# Antibody Fv variants against a Maribacter DUF7668 domain-containing protein

The target was a DUF7668 domain-containing protein from Maribacter.

Target sequence (residues cited without a prefix): MIDNDMHQLAYNLNNELLDYINHRNLNKLNSNYGITSAMFEEIEEVINDVGVDLKKVGLKIKGGKLLDIWEFDELNGYGVEVDLITINGERTDLTLITELDKVGEGYKLEYRQLGVM

Starting Fv (heavy chain H: and light chain L:, each numbered sequentially): VH: QVQLVQSGAEVKKPGASVKVSCKASGYRFTRYAISWVRQAPGQGIEWMGWISQSDGETNYAQKVQGRVTMTTDRSTSTAYMDLRSLRSDDTAVYYCARSFPFGGDRFPGLFSMDVWGQGTTVTVSS VL: DVVMTQSPLSLPVTLGQPASISCRSSQSLYNPKRGGRLNWFQQRPGQSPRRLIYKTDKQLSGVPDRFSGSGSGTDFTLKISRVEAEDVGFYYCMQGVQEPVTFGGGTKVEIK

Predicted complex (target, then binder):
């Protein structure tokens, strides 16, 4: 069972990551999430494969708070799956997959994959 | 439009081989895997395995291991399934389906099979 | 192997009325690294299967809102809120949590 604080943290960080993706903020993608320009090219290709042109329309979390979250067996973090739609409300079938890893007394969001589940 | 178009129906005798093709269009072929399944007349769906289009890695269901070879041709965006030593109980409609390789697990694409080919009927009779 | 058992095998329904299809797995479909992975497929007469629902309750794009999924653990349900003529065909659940991937035996939906 995941408490409300953990859900809110996951939502806020995934929303920040999406904002950087939408605006092609390569500096923040790299510094905050370890996403290189090569990794971002792959992200753009996956988005394009489902018929979304990221240069024309951005992505957002479906329903505003629709996250699938579960704690790892080792109790050292959480897996997060985020369903995406376009900012215009169109369904994409994309899922953003991230992890919240425990680092010291806090958590760090790690990008894992963007794809069609 | 994402499409998988399969080769036409085949009639084979026991002991022969069949090779079914699955041509992909409308997406980045090398980013996905192709799963193969079959459906015998009046029966449910049986998974046969998958092949990664990026590097040709395969994973076969144990029931057909030793008799099946799955291959890919990246230049034509086409996957192939070759089934050998055919028996009458191999009579089925064979489908290819696109699968996204998720998470790096042994079966990363098992959850997606989101786009299917139209099917290829293979009839094995004496 | 995880055995997927569907019921009913045949489901005659009246147009405009709801329909409900059950799927039970022989083992829990919860995976700590991936969550639950129960899919529903539709196969219309003479056509290839089409995925309707993934991860138990999530609709694919292009799937009408009348289709919904629910369940957890070993018990899952596909519901059609108002059956239309185009909904005739077979419906299959599928688990992709454990090797090998296995499908339910199917449920035939037909208009009575």
């Amino acid at each position: 069972m995941i408490d409300n604080d953990m859900h809110q943290l996951a939502y806020n960080l995934n929303n920040e990551l999406l904002d950087y993706i939408n605006h092609r903020n390569l500096n923040k993608l790299n510094s905050n999430y370890g996403i290189t320009s090569a990794m971002f090219e792959e992200i753009e290709e996956v988005i394009n494969d489902v018929g979304v042109d990221l240069k024309k329309v951005g992505l957002k979390i479906k329903g505003g708070k629709l996250l699938d979250i579960w704690e790892f067996d080792e109790l050292n973090g959480y897996g997060v799956e985020v369903d995406l739609i376009t900012i215009n409300g169109e369904r994409t079938d994309l899922t953003l997959i991230t992890e919240l890893d425990k680092v010291g007394e806090g958590y760090k969001l790690e990008y894992r994959q963007l794809g069609v589940m | 439009q994402v499409q998988l178009v399969q080769s036409g129906a085949e009639v084979k005798k026991p002991g022969a081989s069949v090779k079914v093709s699955c041509k992909a269009s409308g997406y980045r072929f090398t980013r996905y895997a192709i799963s193969w399944v079959r459906q015998a007349p009046g029966q449910g769906i049986e998974w046969m395995g998958w092949i990664s289009q990026s590097d040709g890695e395969t994973n076969y269901a144990q029931k057909v291991q030793g008799r099946v070879t799955m291959t890919t041709d990246r230049s034509t965006s086409t996957a192939y399934m070759d089934l050998r030593s055919l028996r009458s109980d191999d009579t089925a409609v064979y489908y290819c389906a696109r699968s996204f390789p998720f998470g790096g697990d042994r079966f990363p694409g098992l959850f997606s099979m989101d786009v299917w080919g139209q099917g290829t009927t293979v009839t094995v009779s004496s | 192997d995880v055995v997927m058992t569907q019921s009913p095998l045949s489901l005659p329904v009246t147009l405009g009325q709801p329909a409900s299809i059950s799927c039970r797995s022989s083992q829990s479909l919860y995976n700590p690294k991936r969550g639950g992975r129960l899919n529903w497929f539709q196969q219309r007469p003479g056509q290839s299967p089409r995925r309707l629902i993934y991860k138990t309750d999530k609709q694919l794009s292009g799937v009408p809102d009348r289709f919904s999924g629910s369940g957890s653990g070993t018990d899952f349900t596909l519901k059609i809120s108002r059956v239309e003529a185009e909904d005739v065909g077979f419906y299959y659940c599928m688990q992709g949590v454990q090797e090998p991937v296995t499908f339910g035996g199917g449920t035939k939906v037909e208009i009575k």

All structures and binding outcomes described here were computed, and none was measured by experiment.

## 1. H:R28T

The change H:R28T, in CDR-H1, was favored by the calculation and became the parent sequence. The arginine had formed a salt bridge with E45 on a target helix. Threonine instead packed against E45 and V46 and hydrogen-bonded to D49 through both its backbone and side chain. A short polar residue apparently suited this helix better than a long charged one.

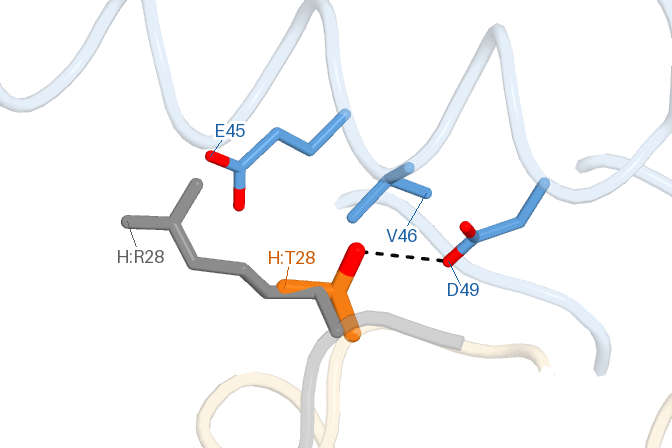
H:R28T beside E45, V46 and D49, with the old binder overlaid on the new pose, the old side chain gray, the new one orange and target residues blue. Each close-up shows one of several predicted models, with close polar atoms joined by dashes; the description keeps to bonds found in a majority of the models.

## 2. H:R31T/L:R34Q

Combining H:R31T in CDR-H1 with L:R34Q in CDR-L1 was expected to enhance affinity, and both were retained. H:T31 gave up a salt bridge with E42 but preserved packing on V46 and a backbone hydrogen bond to Q113, while H:T30 gained a hydrogen bond to E42. L:Q34 lost the salt bridges to D68 and E81, although L:K55 now paired with D68. Neighboring residues may thus have compensated for the arginines.

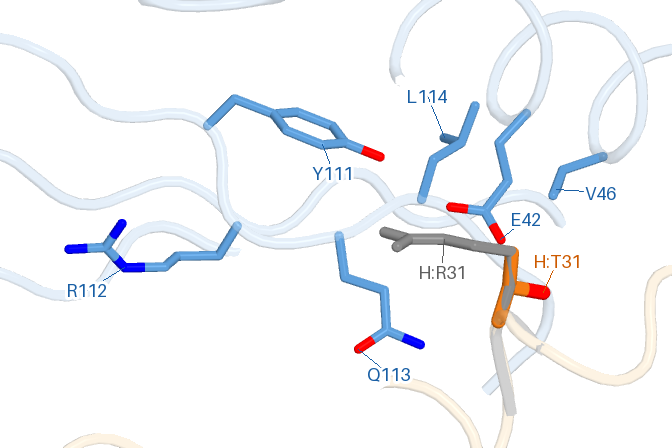
H:R31T with E42, V46 and the target segment from Y111 to L114.

## 3. H:F100L/H:F111G/L:K33G/L:L60A

This variant, with H:F100L/H:F111G in CDR-H3, L:K33G in CDR-L1 and L:L60A in CDR-L2, was predicted to bind better and became the parent sequence. H:L100 kept the phenylalanine's contacts with I97, Q113, G115 and M117 and added V116, suggesting that a branched aliphatic side chain fitted the target's C-terminal segment. The other positions made marginal contact at most, and H:T31 gained a hydrogen bond to E42. No single change could be credited.

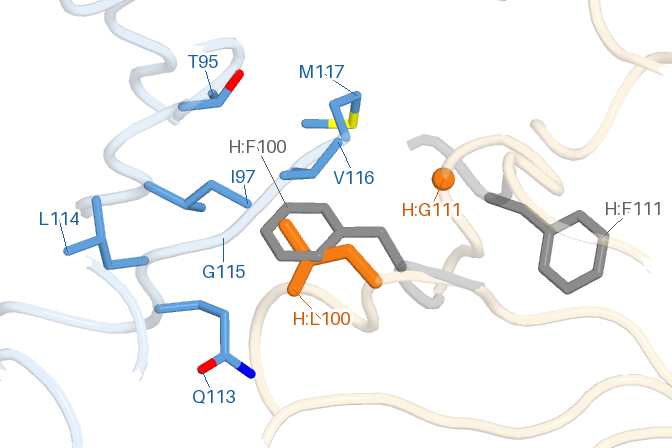
H:F100L/H:F111G with T95, I97 and the segment from Q113 to M117.

## 4. H:R106P/L:G33Y/L:Q34M/L:K58Y

The calculation strongly disfavored H:R106P/L:G33Y/L:Q34M/L:K58Y. In CDR-H3, H:R106 had packed on F72 and formed salt bridges with E99 and D101, whereas proline made no stable contact. In CDR-L2, L:Y58 replaced a salt bridge to D83 with a hydrogen bond and packing. L:M34 still rested on W70, which L:Y33 only grazed. Lost charge pairing and a constrained CDR-H3 backbone were both plausible causes.

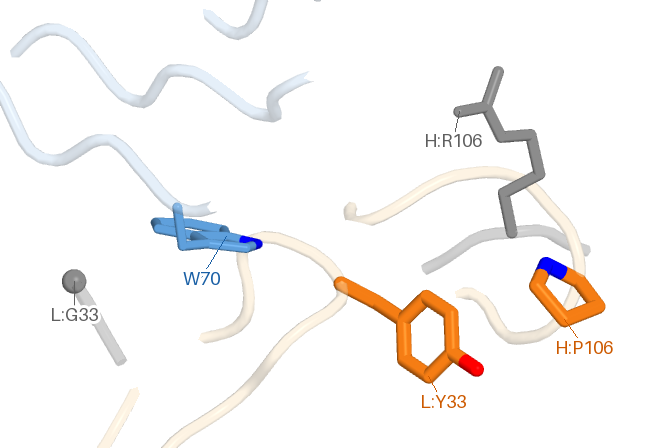
H:R106P/L:G33Y and W70, with the old binder overlaid on the new pose.

## 5. H:F107W/L:R37E

H:F107W/L:R37E left predicted affinity essentially unchanged and was not adopted. The larger CDR-H3 ring kept W70 and F72, reached G79, I97 and E99, and hydrogen-bonded to E99. In CDR-L1, however, L:E37 turned a salt bridge with E81 into a meeting of like charges. The two effects may have canceled.

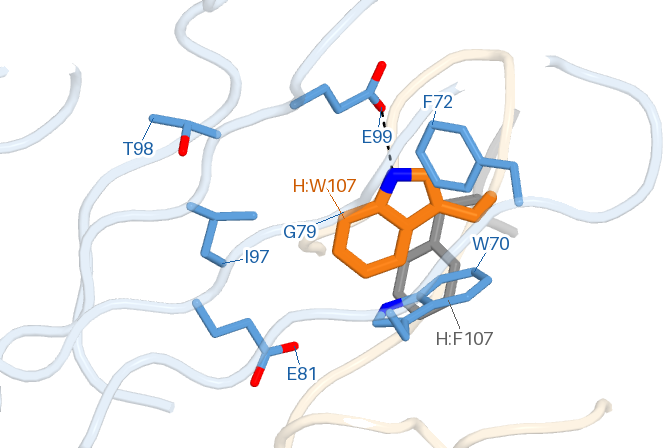
H:F107W among W70, F72, G79, E81, I97, T98 and E99.

## 6. H:G104T/H:R106A/H:S112N/L:Y54L

Three CDR-H3 changes and one framework change, H:G104T/H:R106A/H:S112N/L:Y54L, were inferior by the score. H:T104 gained a hydrogen bond to E99, H:N112 gained one to the M117 backbone, and L:L54 still packed on M117. H:A106 stayed against F72 but could not form the salt bridges to E99 and D101. As in variant 4, removing this arginine accompanied a decline, suggesting that its charge mattered, though it was never changed alone.

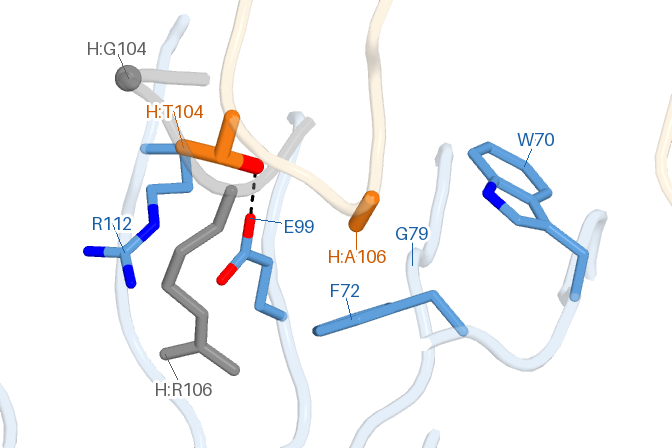
H:R106A/H:G104T near W70, F72, G79, E99 and R112, with the old binder overlaid on the new pose.

## 7. H:F102M/H:S112D/H:D114E/L:K55P

H:F102M/H:S112D/H:D114E/L:K55P was predicted to bind much worse. Within CDR-H3, H:M102 preserved packing on I97, while H:112 and H:114 had little contact before or after. The clearest loss lay in CDR-L2, where proline removed the salt bridges from L:K55 to D68 and E81. These acidic strand residues probably needed a positive partner, although the extra negative charge at H:112 might also have contributed.

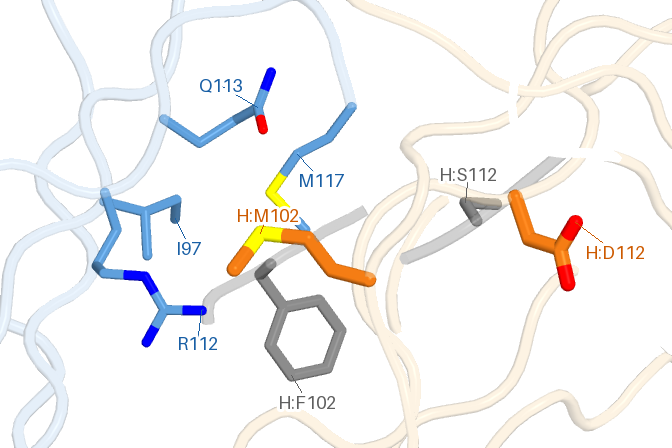
H:F102M/H:S112D with I97, R112, Q113 and M117.

## 8. H:Y32H/L:S61Q

A large reduction in affinity was expected from H:Y32H/L:S61Q. The CDR-H1 tyrosine had hydrogen-bonded to the V116 backbone, which the shorter histidine scarcely reached. In CDR-L2, L:Q61 packed on R91 and D93 but lost the serine's hydrogen bond to D93. The bond between H:T31 and E42 also disappeared. The added packing apparently did not compensate for these polar contacts.

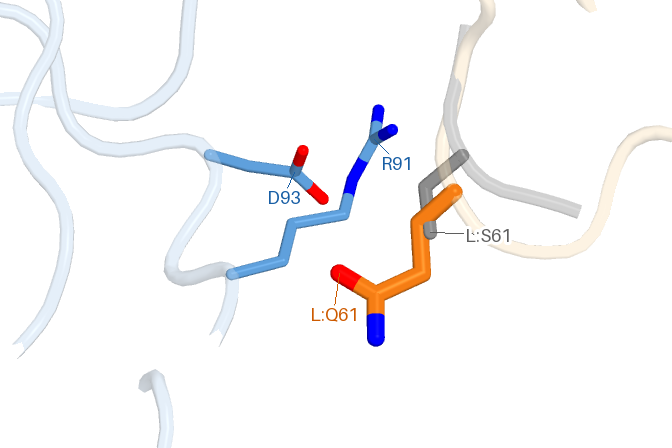
L:S61Q beside R91 and D93.

## 9. H:R98T/H:F107I

The CDR-H3 pair H:R98T/H:F107I was markedly inferior by the score. No reliable binding pose emerged, so the new contacts could not be assessed. H:F107 had packed on the aromatic W70 and F72, which isoleucine might cover poorly. H:R98 had only brushed V116 but may have supported the loop from its base.

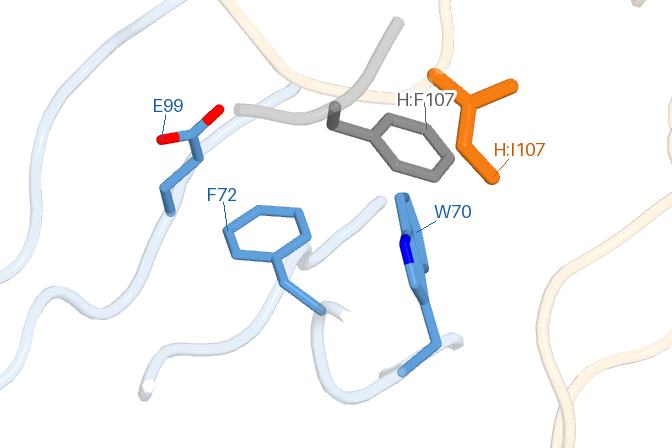
H:F107I with W70, F72 and E99.

## 10. H:L100G

On its own, H:L100G was strongly disfavored by the calculation. Leucine had packed against I97, Q113, G115, V116 and M117, whereas glycine made only faint contact with the last two. New packing by H:P101 and a hydrogen bond from H:S112 did not rescue the variant. Since phenylalanine had also occupied this CDR-H3 site, the result pointed to a need for hydrophobic bulk, though glycine may also have loosened the loop.

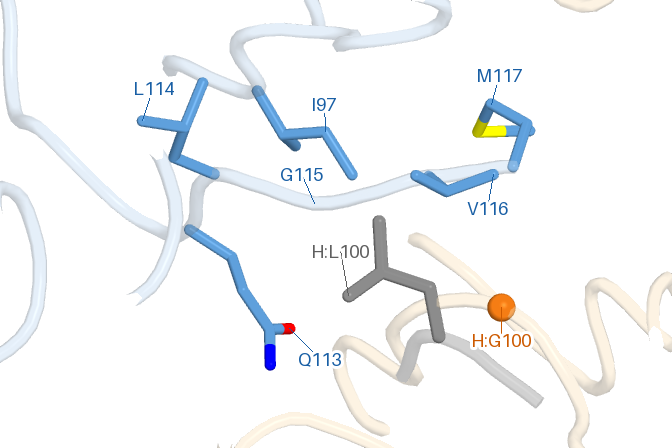
H:L100G with I97 and the segment from Q113 to M117.

## 11. H:F102L/H:G109I

H:F102L/H:G109I, both in CDR-H3, was superior by the score and became the parent sequence. H:L102 retained packing on I97 and added M117 and a backbone hydrogen bond to R112. H:F107 also extended its packing to G79 and E99. H:109 made no lasting target contact in either form, so any contribution was probably indirect. Together the changes appeared to seat the loop more closely on the target's strands.

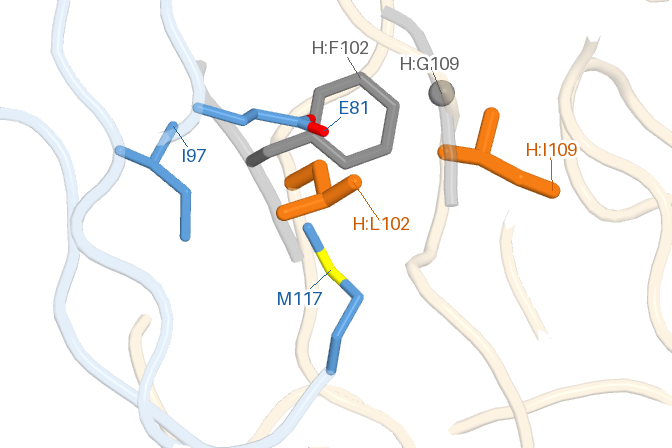
H:F102L/H:G109I with E81, I97 and M117.

## 12. L:R37Y/L:G96S

The calculation was indifferent to L:R37Y/L:G96S, and the parent sequence stood. L:Y37 exchanged the salt bridge with E81 for a hydrogen bond and packing on E81 and M117, while L:96, in CDR-L3, remained out of steady contact. Together with variant 5, this suggested that the L:R37 salt bridge was replaceable, at least alongside other changes.

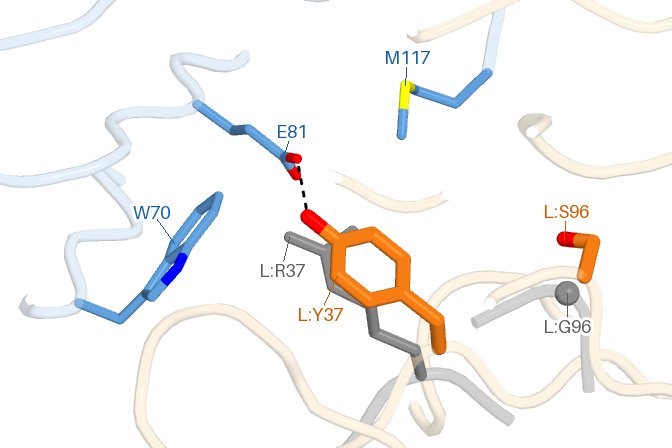
L:R37Y/L:G96S with W70, E81 and M117.

## 13. H:T31W/H:Y32I

With H:T31W/H:Y32I in CDR-H1, the Fv was predicted to bind far worse, and its pose could not be modeled with confidence. H:T31 had hydrogen-bonded to E42 and packed on V46, where a rigid indole might not fit. Isoleucine lacked the hydroxyl with which H:Y32 could bond to the V116 backbone. Both explanations remained tentative.

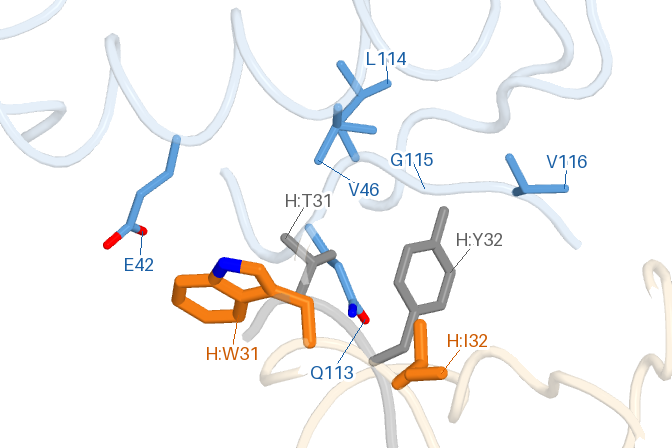
H:T31W/H:Y32I with E42, V46 and the segment from Q113 to V116.

## 14. H:L102D/H:F107D

Placing two aspartates in CDR-H3, H:L102D/H:F107D, was expected to reduce affinity. H:D102 formed a salt bridge with R112 but no longer packed on I97 or M117. H:D107 lost all of the phenylalanine's packing, including that on W70, F72 and I97. Small charged side chains seemed ill suited to this hydrophobic surface bordered by acidic residues.

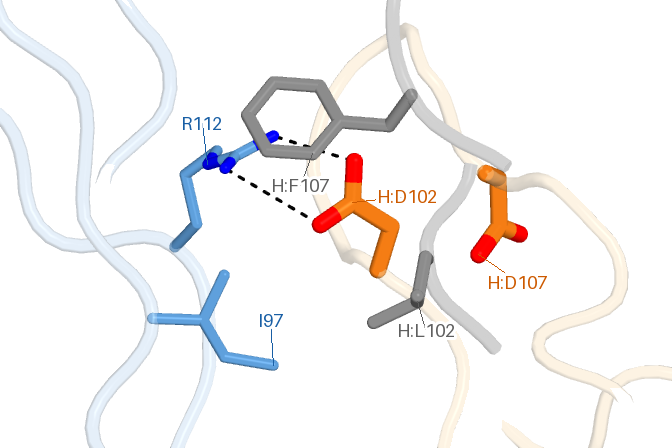
H:L102D/H:F107D with I97 and R112, the old binder being overlaid on the new pose.

## 15. L:G35P

The single CDR-L1 change L:G35P was disfavored by the calculation. Proline packed on D68, where glycine had made no stable contact, but H:T31 lost its hydrogen bond to E42 and H:L102 lost its contacts with R112 and M117. The local contact did not explain the decline; a stiffer loop may have shifted the pose.

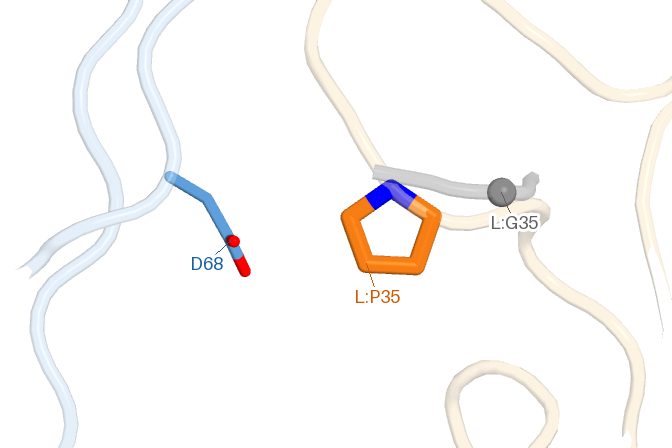
L:G35P beside D68.

## The resulting design and the target's preferences

Variant 11 was the best overall. It carried H:R28T/H:R31T/H:F100L/H:F102L/H:G109I/H:F111G/L:K33G/L:R34Q/L:L60A, had a confidently modeled interface, and was predicted to bind far better than the starting Fv.

Final sequence: VH: QVQLVQSGAEVKKPGASVKVSCKASGYTFTTYAISWVRQAPGQGIEWMGWISQSDGETNYAQKVQGRVTMTTDRSTSTAYMDLRSLRSDDTAVYYCARSLPLGGDRFPILGSMDVWGQGTTVTVSS VL: DVVMTQSPLSLPVTLGQPASISCRSSQSLYNPGQGGRLNWFQQRPGQSPRRLIYKTDKQASGVPDRFSGSGSGTDFTLKISRVEAEDVGFYYCMQGVQEPVTFGGGTKVEIK

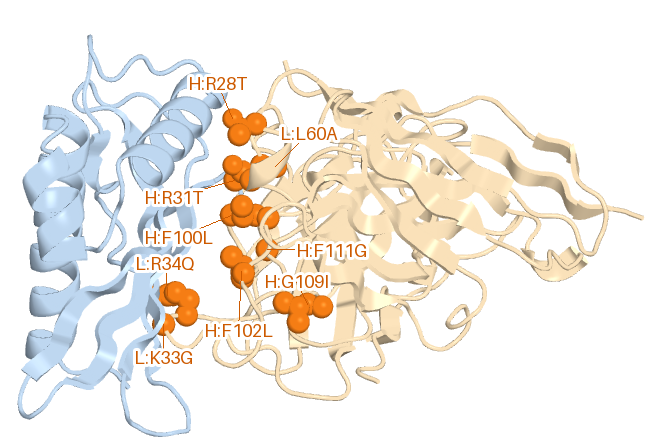
The final complex, with the target pale blue, the binder pale orange and side chains that differ from the start shown as orange spheres.

The predictions favored a hydrophobic CDR-H3, with leucines at H:100 and H:102 over I97 and the C-terminal segment, and an aromatic ring at H:107 against W70 and F72. Along the helix bearing E42, E45, V46 and D49, they favored short hydrogen-bonding residues at H:28 and H:31, with H:Y32 reaching the V116 backbone. Positive charge appeared most useful at H:106, facing E99 and D101, and at L:55 and L:58, facing D68, E81 and D83, whereas L:37 was more tolerant.

The calculations argued most directly against glycine at H:100 and proline at L:35. Combined changes also cautioned against acidic residues at H:102 and H:107, tryptophan at H:31, replacement of H:Y32, and removal of the positive charges at H:106, L:55 and L:58.